# Editing an antibody Fv against RepC

The target was the replication initiation protein RepC from Rhizobium.

Target sequence (residues cited without a prefix): MPDDDIVNVSLPLLRSALVHLSQMVPEVFDHWAVFRSSGGLLCRLCYVNPQVYQEAVEVLGQDLAIVALALTAERNADGSVLNPGGYLRELINRRRQGTLRLSRSLFGMASSIRKVH

Starting Fv (heavy chain H: and light chain L:, each numbered sequentially): VH: DVQLQESGPSLVKPSQTLSLTCSVTGDPLGVKNPSWIRKFPGNRLEYMGYVNKGGSSNYNPSLKSRISITRDTSKNQYYLDLNSVTTEDTATYYCANATLTYWGQGTLVTVSA VL: DIVLTQSPATLSVTPGNSVSLSCRASQSVGSVLHWYQQKSHESPRLLIKYASYRASGIPSRFRGRGRGTRFRLSINSVETEDFGMYFCQQDSGGTVTFGGGTKLEIK

In silico complex, binder last:
């Protein structure tokens, strides 16, 4: 369990890394309690079958699962992921293999965006 | 601005399939994967679901054997099919964006012999 | 499914007075509870999102509060345009559900 994978994941980091999602549903990132409960909405935003997200919760735990789903929704919105259900399943598989690195991806995304401006 | 507009027949006979179209115009970031909602004559609102990409879990369980929601991304249109309708399916049908912030005007569908 | 129970079913008020509408959930919805207004022959209009955040363009006389299973919508100094139906809606898990509504009518 890479619980350390999200220890440094803050709402400000999510807001700056997930730019498209922050424009579409800014309130989601106001409080962890709201964000943690946004699975249904995020599934709708990126066409993910809720059963895939339920599997993510079972395998990753709720906090890592909602972060993984938010990343999936962001990459679907920015066009880099065309099959969001498959993408989320791949994140689940990386967790099972011990290779999931969500915080690294988020920090990289946030750095990339700031550099452009 | 985002606009949603429902269209389709206003009268459908029992046992037939009710088919409606949601046409979306405007900023696509504000309207990703519209949902269908209906309002019965007694003011009860019922969420119906959104586009199914594999399985029925994105549909209201009470409707899942009868409902199909599909899309044509090239036309920015979303389709509701409800099979085997009865008079209990008489309602005003709405489409709304994923956050349920922007709603169409609604279309009244009467199911009557 | 999470059942939302709204009370009262009908609320009569003289314009200028304040009211509070109740929504109770059959299980916790956290803060993922929204309020809508619907006037005759109109589409639902989002008033309050995530229990307490006013939607764009909504007057400050509308206030929401609550979390978990108990939620309230307050309207301070009701105006004549406020009469109509009010619905709560949850989106915390399973399918989206709506409350049965409260009719706000002139006394």
């Amino acid at each position: 369990m890479p619980d350390d994978d999200i220890v440094n994941v803050s709402l400000p980091l999510l807001r700056s890394a997930l730019v498209h999602l922050s424009q579409m549903v800014p309130e989601v990132f106001d409080h962890w309690a709201v964000f943690r409960s946004s699975g249904g909405l995020l599934c709708r935003l990126c066409y993910v079958n809720p059963q895939v997200y339920q599997e993510a919760v079972e395998v990753l735990g709720q906090d890592l699962a909602i972060v993984a789903l938010a990343l999936t929704a962001e990459r679907n919105a920015d066009g880099s992921v065309l099959n969001p259900g498959g993408y989320l399943r791949e994140l689940i598989n990386r967790r099972r293999q011990g290779t999931l690195r969500l915080s690294r991806s988020l920090f990289g995304m946030a750095s990339s965006i700031r550099k452009v401006h | 601005d985002v606009q949603l507009q429902e269209s389709g027949p206003s009268l459908v006979k029992p046992s037939q399939t009710l088919s409606l179209t949601c046409s979306v115009t405007g900023d696509p970031l504000g309207v990703k994967n519209p949902s269908w909602i209906r309002k019965f004559p007694g003011n009860r609102l019922e969420y119906m679901g959104y586009v199914n990409k594999g399985g029925s879990s994105n549909y209201n369980p009470s409707l899942k054997s009868r409902i199909s929601i599909t899309r044509d991304t090239s036309k920015n249109q979303y389709y509701l099919d409800l099979n085997s309708v009865t008079t209990e399916d008489t309602a005003t049908y709405y489409c709304a964006n994923a956050t349920l912030t922007y709603w169409g005007q609604g279309t009244l569908v009467t199911v009557s012999a | 499914d999470i059942v939302l129970t709204q009370s009262p079913a009908t609320l009569s008020v003289t314009p200028g007075n304040s009211v509070s509408l109740s929504c109770r959930a059959s299980q916790s919805v956290g803060s993922v509870l929204h309020w809508y207004q619907q006037k005759s022959h109109e589409s639902p209009r989002l008033l309050i999102k995530y229990a307490s955040y006013r939607a764009s363009g909504i007057p400050s006389r509308f206030r929401g509060r609550g979390r978990g299973t108990r939620f309230r919508l307050s309207i301070n100094s009701v105006e004549t345009e406020d009469f109509g139906m009010y619905f709560c809606q949850q989106d915390s898990g399973g399918t989206v559900t709506f409350g049965g509504g409260t009719k706000l009518e002139i006394k």

All structures and changes in binding described here were computed, and none was checked by experiment.

## Round 1: H:G30L + H:N52T + H:S56N + H:A98I

H:G30 in CDR-H1 and H:N52 and H:S56 in CDR-H2 had no steady contact with the target. H:A98 in CDR-H3 lay against L45 and hydrogen-bonded through its backbone to R44.

The variant came out ahead of the starting design in the prediction and became the incumbent. In a shifted pose, H:I98 kept the backbone bond and nestled against L41, R44 and L45. H:T52 and H:N56 both met Y47, while H:L30 grazed Q23 and M24. Fuller coverage of this largely hydrophobic patch probably helped, though no edit could be credited alone.

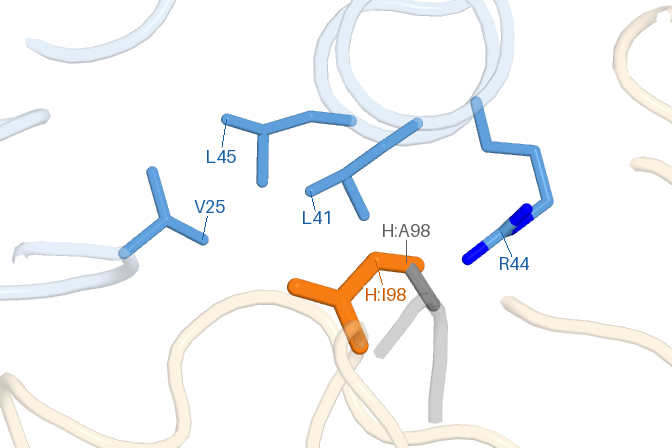
H:A98I beside target V25, L41, R44 and L45, with the old side chain gray, the new one orange and the target's residues blue. Throughout, dashed lines are the polar contacts of just the one model drawn; the text goes by what most predictions agree on, which may be fewer bonds.

## Round 2: H:N56E + H:I98R + L:Y53N + L:G94P

H:N56 rested on Y47 and H:I98 on L41, R44 and L45. L:Y53 in CDR-L2 covered H31 and V34, and L:G94 in CDR-L3 skimmed G40, R44 and P50.

The prediction put this set behind the incumbent. The pose moved, and H:R98 hydrogen-bonded to Y47 and the L45 backbone but left L41. L:P94 reached P50, whereas H:E56 and L:N53 made only glancing contact. The new bonds may not have repaid the lost nonpolar and aromatic packing.

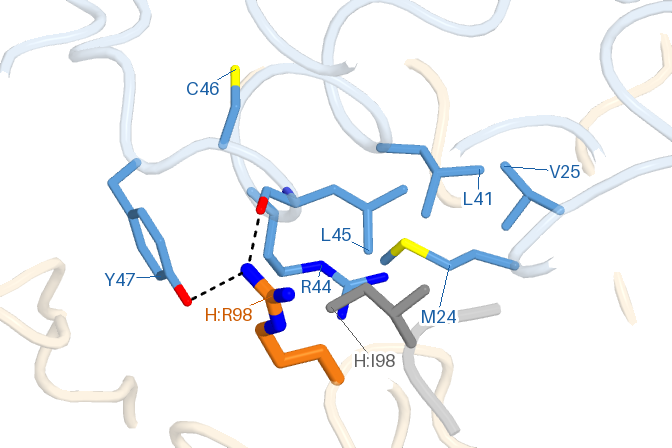
H:I98R with target M24, V25, L41, R44, L45, C46 and Y47.

## Round 3: H:N56I + H:S57V + L:D91E + L:V96Y

H:N56 lay against Y47, which H:S57 only brushed. In CDR-L3, L:D91 formed a salt bridge with R44, and L:V96 leaned on the same arginine.

This variant came out far behind in the prediction. H:I56 still met Y47, though H:V57 did not. L:E91 kept the salt bridge and L:Y96 hydrogen-bonded to R44, but H:I98 lost its backbone bond there. Larger side chains around R44 may have disturbed a close fit.

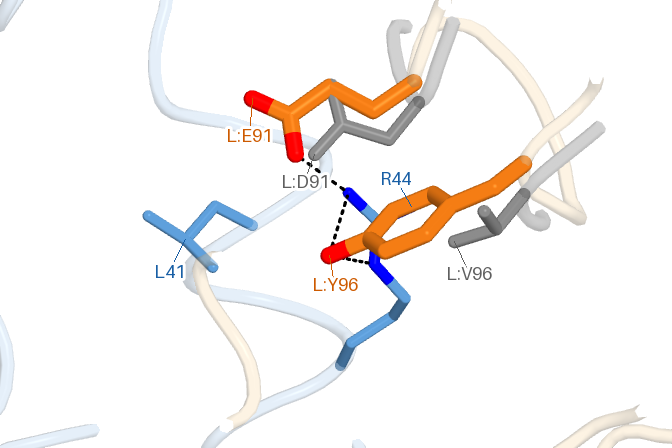
L:D91E and L:V96Y with target L41 and R44.

## Round 4: H:L30I + L:Y53R

H:L30 had slight contact with Q23 and M24, and the ring of L:Y53 lay over H31 and V34.

The pair fell behind the incumbent in the prediction. L:R53 formed a salt bridge with D30, H:I30 had no lasting contact, and the shifted pose separated H:N33 from L45 and H:T99 from V25. An exposed salt bridge competes with water and may have been a poor trade for the ring, although the two edits were not tested apart.

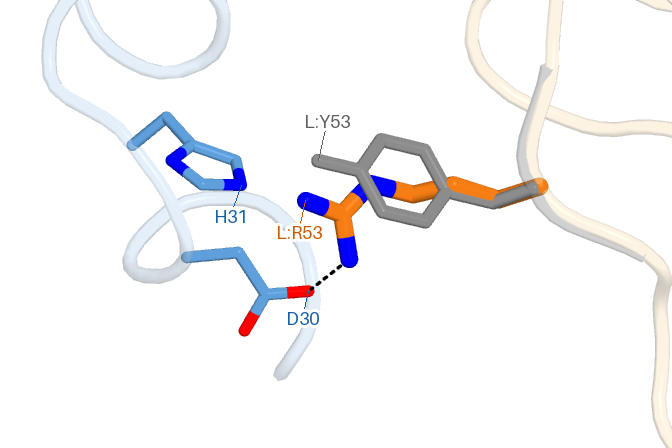
L:Y53R with target D30 and H31, the old binder superimposed on the new pose.

## Round 5: H:T101V

H:T101 in CDR-H3 sat at the edge of the interface, just grazing E27.

Replacing its hydroxyl with a methyl left the design far behind in the prediction. Valine grazed E27 too, but H:N33 lost its hold on L45 and H:I98 its packing against R44. The residue's own contacts did not explain the loss, which suggested an indirect role in shaping the loop.

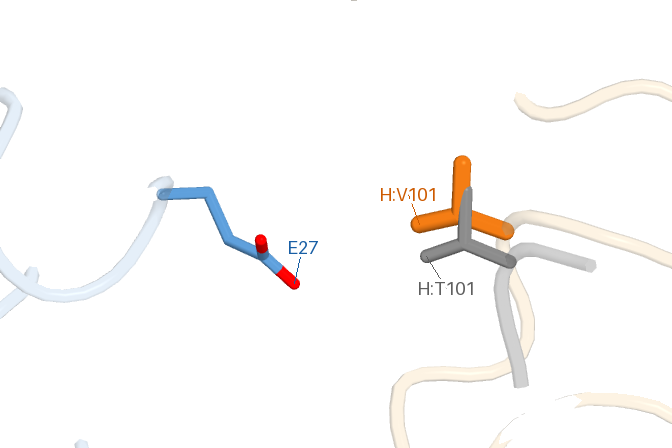
H:T101V with target E27.

## Round 6: H:N56R + H:T99S

H:N56 rested on Y47. H:T99 in CDR-H3 hydrogen-bonded to E27 and touched V25 and L41.

Together the edits came out ahead in the prediction, and both were carried forward. H:R56 stayed on Y47, and H:S99 kept E27 and L41 while giving up V25. Elsewhere H:L29 met M24 and L:S31 bonded to S37. Serine preserved the hydroxyl with less bulk, perhaps letting neighboring loops settle closer.

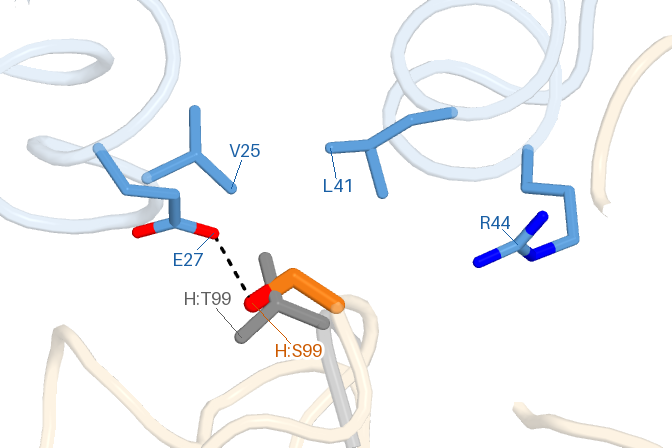
H:T99S with target V25, E27, L41 and R44.

## Round 7: H:R56N

This edit returned H:R56, which lay along Y47, to asparagine.

The variant came out about level in the prediction, so the incumbent kept its arginine. H:N56 made no steady contact, suggesting that packing here contributed little. Because H:S99 remained, the comparison pointed to H:T99S as the main source of the gain in round 6.

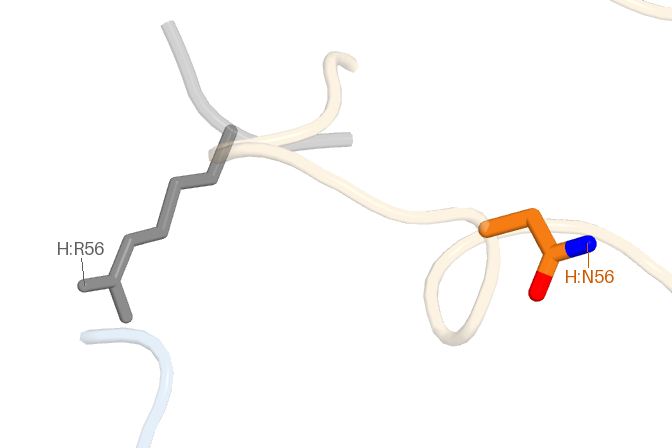
H:R56N, with the old binder superimposed on the new pose and no target residue near enough to be drawn.

## Round 8: H:T101S

H:T101, still only skimming E27, this time lost its methyl and kept its hydroxyl.

The serine variant finished behind in the prediction. Its contact with E27 was just as faint, and H:N33 again lost its packing and backbone-directed bond at L45. Since valine had also cost ground, both the hydroxyl and the branched shape of threonine seemed to matter, possibly by supporting nearby loops.

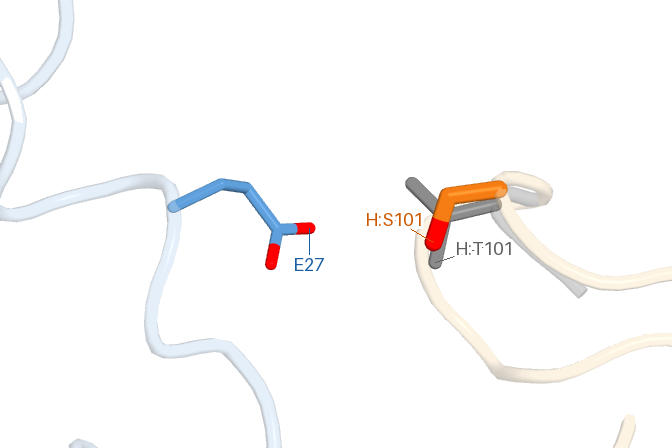
H:T101S with target E27.

## Round 9: H:G54H

H:G54 in CDR-H2 had no steady partner on the incumbent's target surface.

Histidine came out ahead in the prediction, giving a new incumbent. H:H54 hydrogen-bonded to the backbone of N76, while H:N33 lost its bond to the L45 backbone. This edit stood alone, so the gain was its own, probably because a longer polar side chain could reach a helix that glycine could not.

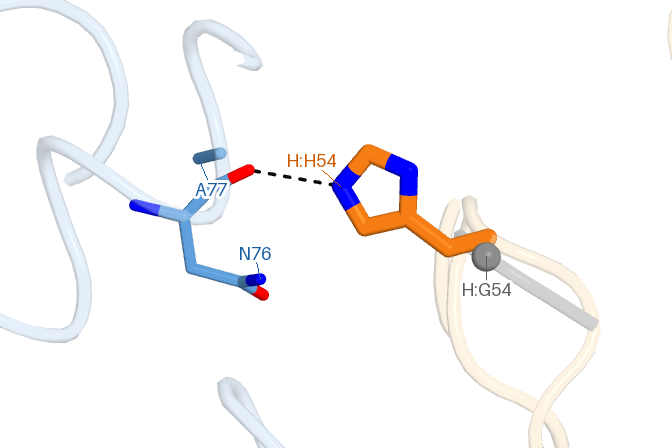
H:G54H with target N76 and A77.

## Round 10: H:R56A + H:S57G + H:N58V + H:S99G

In CDR-H2, H:R56 lay on Y47, the H:S57 backbone bonded to it, and H:N58 brushed it. H:S99 bonded to E27 and touched L41.

The prediction placed this variant far behind. H:V58 gained Y47, but H:A56 and H:G57 let go of it, H:G99 had no hydroxyl for E27, and H:H54 lost N76. Lost anchors and the flexibility of the added glycines were plausible causes.

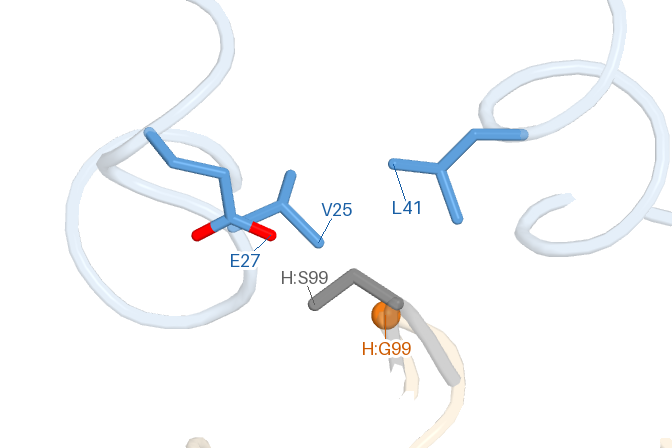
H:S99G with target V25, E27 and L41.

## Round 11: H:K32T + H:R56W + H:S57H + L:V96Q

H:K32 in CDR-H1 had no regular target contact. H:R56 and the H:S57 backbone engaged Y47, and L:V96 flanked R44.

These edits came out behind in the prediction. H:W56 spanned Y47 and P84, H:H57 kept the backbone bond, and H:T32 grazed M24. L:Q96 stayed against R44, though L:D91 no longer packed there. The contacts offered no clear explanation, and a broader footprint was evidently not enough.

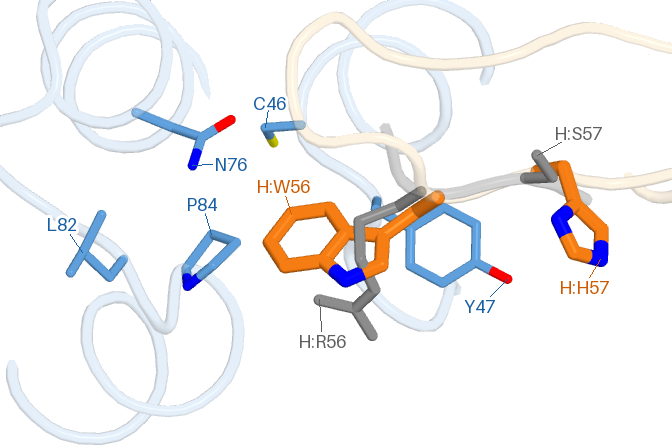
H:R56W and H:S57H with target C46, Y47, N76, L82 and P84.

## Round 12: H:N33D + H:Y50I + H:I98P + L:S92L

H:N33 in CDR-H1 touched L45. H:Y50 in CDR-H2 lay against R44 and Y47 and bonded to the R44 backbone. H:I98 covered L41, R44 and L45, while L:S92 in CDR-L3 skimmed G40.

In the prediction the set ended far behind the incumbent. H:D33 left L45, H:I50 only brushed R44 and L45, and H:P98 kept L45 and the backbone bond but lost L41. L:L92 added no firm contact. Thinning the center of the interface in several places probably caused the drop.

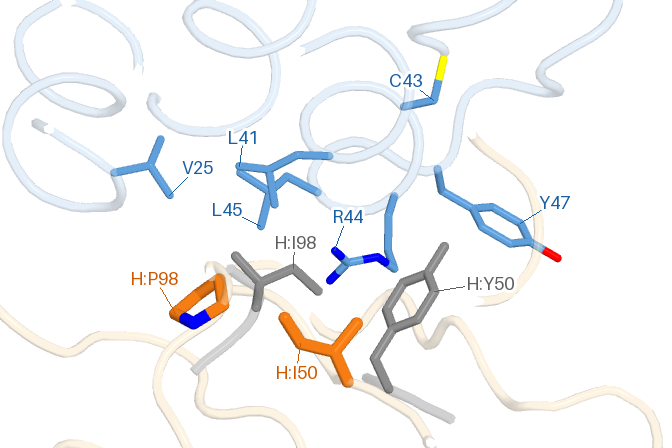
H:I98P and H:Y50I with target V25, L41, C43, R44, L45 and Y47.

## Round 13: H:L29N + H:Y50R

H:L29 in CDR-H1 rested against Q23, and H:Y50 bridged R44 and Y47.

The pair came out far behind in the prediction. H:R50 bonded to Y47 and the R44 backbone but no longer packed against R44, and H:N29 only grazed Q23 and M24. The bonds from H:H54 to N76 and H:S57 to Y47 also vanished. A positive charge near R44 may have been unfavorable, though losing the leucine could also have contributed.

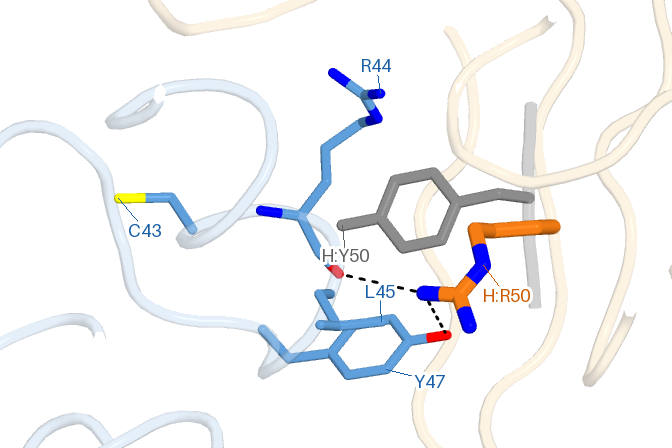
H:Y50R with target C43, R44, L45 and Y47.

## Round 14: H:S57A

H:S57 held Y47 through a hydrogen bond from its own backbone.

Alanine came out roughly even in the prediction and was not adopted. The bond survived, as expected for one that needs no side-chain hydroxyl. New contacts from H:L30 to P26 and H:K53 to A77 brought no clear benefit.

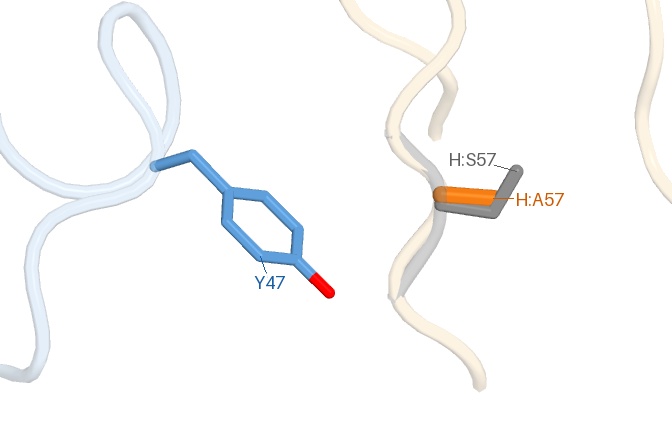
H:S57A with target Y47.

## Round 15: H:S57A + L:V96L

The same edit at H:S57, whose backbone bonded to Y47, was paired with a change to L:V96 beside R44.

The prediction again showed a near tie, and the incumbent stayed. H:A57 kept the bond, and L:L96 lay against R44 while L:D91 lost its packing there. With alanine already neutral alone, leucine appeared to be an acceptable substitute for valine.

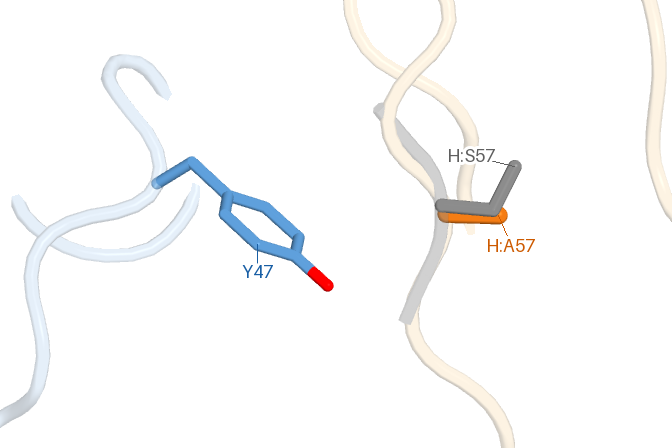
H:S57A in the double variant, with target Y47.

## Round 16: H:Y50A + H:S99T + H:T101N + L:D91R

H:Y50 engaged R44 and Y47, H:S99 met E27 and L41, H:T101 grazed E27, and L:D91 formed the salt bridge with R44.

This variant landed far behind in the prediction. No reliable pose emerged, so its contacts could not be read. Placing arginine opposite R44 and removing the tyrosine ring were likely liabilities, but the edits could not be separated.

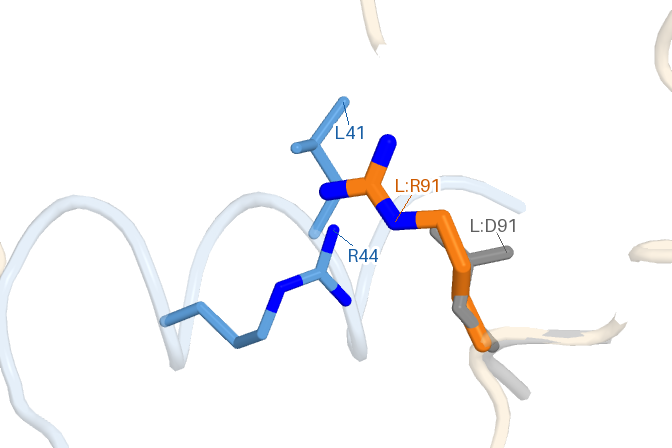
L:D91R with target L41 and R44, the variant superimposed on the earlier design's pose.

## The resulting design

The best design was the incumbent from round 9, carrying H:G30L + H:N52T + H:G54H + H:S56R + H:A98I + H:T99S and an unchanged light chain. It came out far ahead of the start in the prediction, with a confidently modelled interface.

Final Fv: VH: DVQLQESGPSLVKPSQTLSLTCSVTGDPLLVKNPSWIRKFPGNRLEYMGYVTKHGRSNYNPSLKSRISITRDTSKNQYYLDLNSVTTEDTATYYCANISLTYWGQGTLVTVSA VL: DIVLTQSPATLSVTPGNSVSLSCRASQSVGSVLHWYQQKSHESPRLLIKYASYRASGIPSRFRGRGRGTRFRLSINSVETEDFGMYFCQQDSGGTVTFGGGTKLEIK

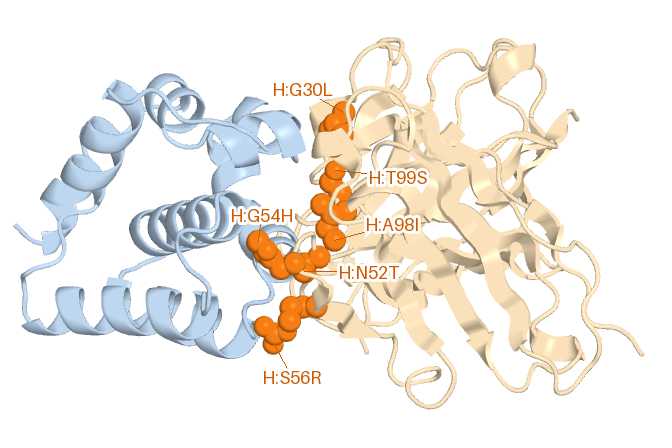
The whole final complex, with the target pale blue, the binder pale orange and the side chains that differ from the start as orange spheres.

## What this target wants from a binder

The predictions favored a close fit around target L41, R44, L45 and Y47. That meant a branched hydrophobic residue at H:98, tyrosine at H:50, a short acid at L:91 facing R44, and valine or leucine at L:96. H:N33 and H:T52 completed the packing on L45 and Y47. Most of this evidence came from combined edits.

At the margins, the predictions favored serine at H:99 for E27, histidine at H:54 for the N76 backbone, and tyrosine at L:53 over H31 and V34. Threonine was preferred at H:101 despite its slight contact. H:56 accepted arginine or asparagine, and H:57 serine or alanine.

The changes to avoid, on these predictions, were those that crowded R44, placed positive charge beside it, stripped side chains down to glycine along the interface, or traded aromatic and hydrophobic packing for additional polar bonds.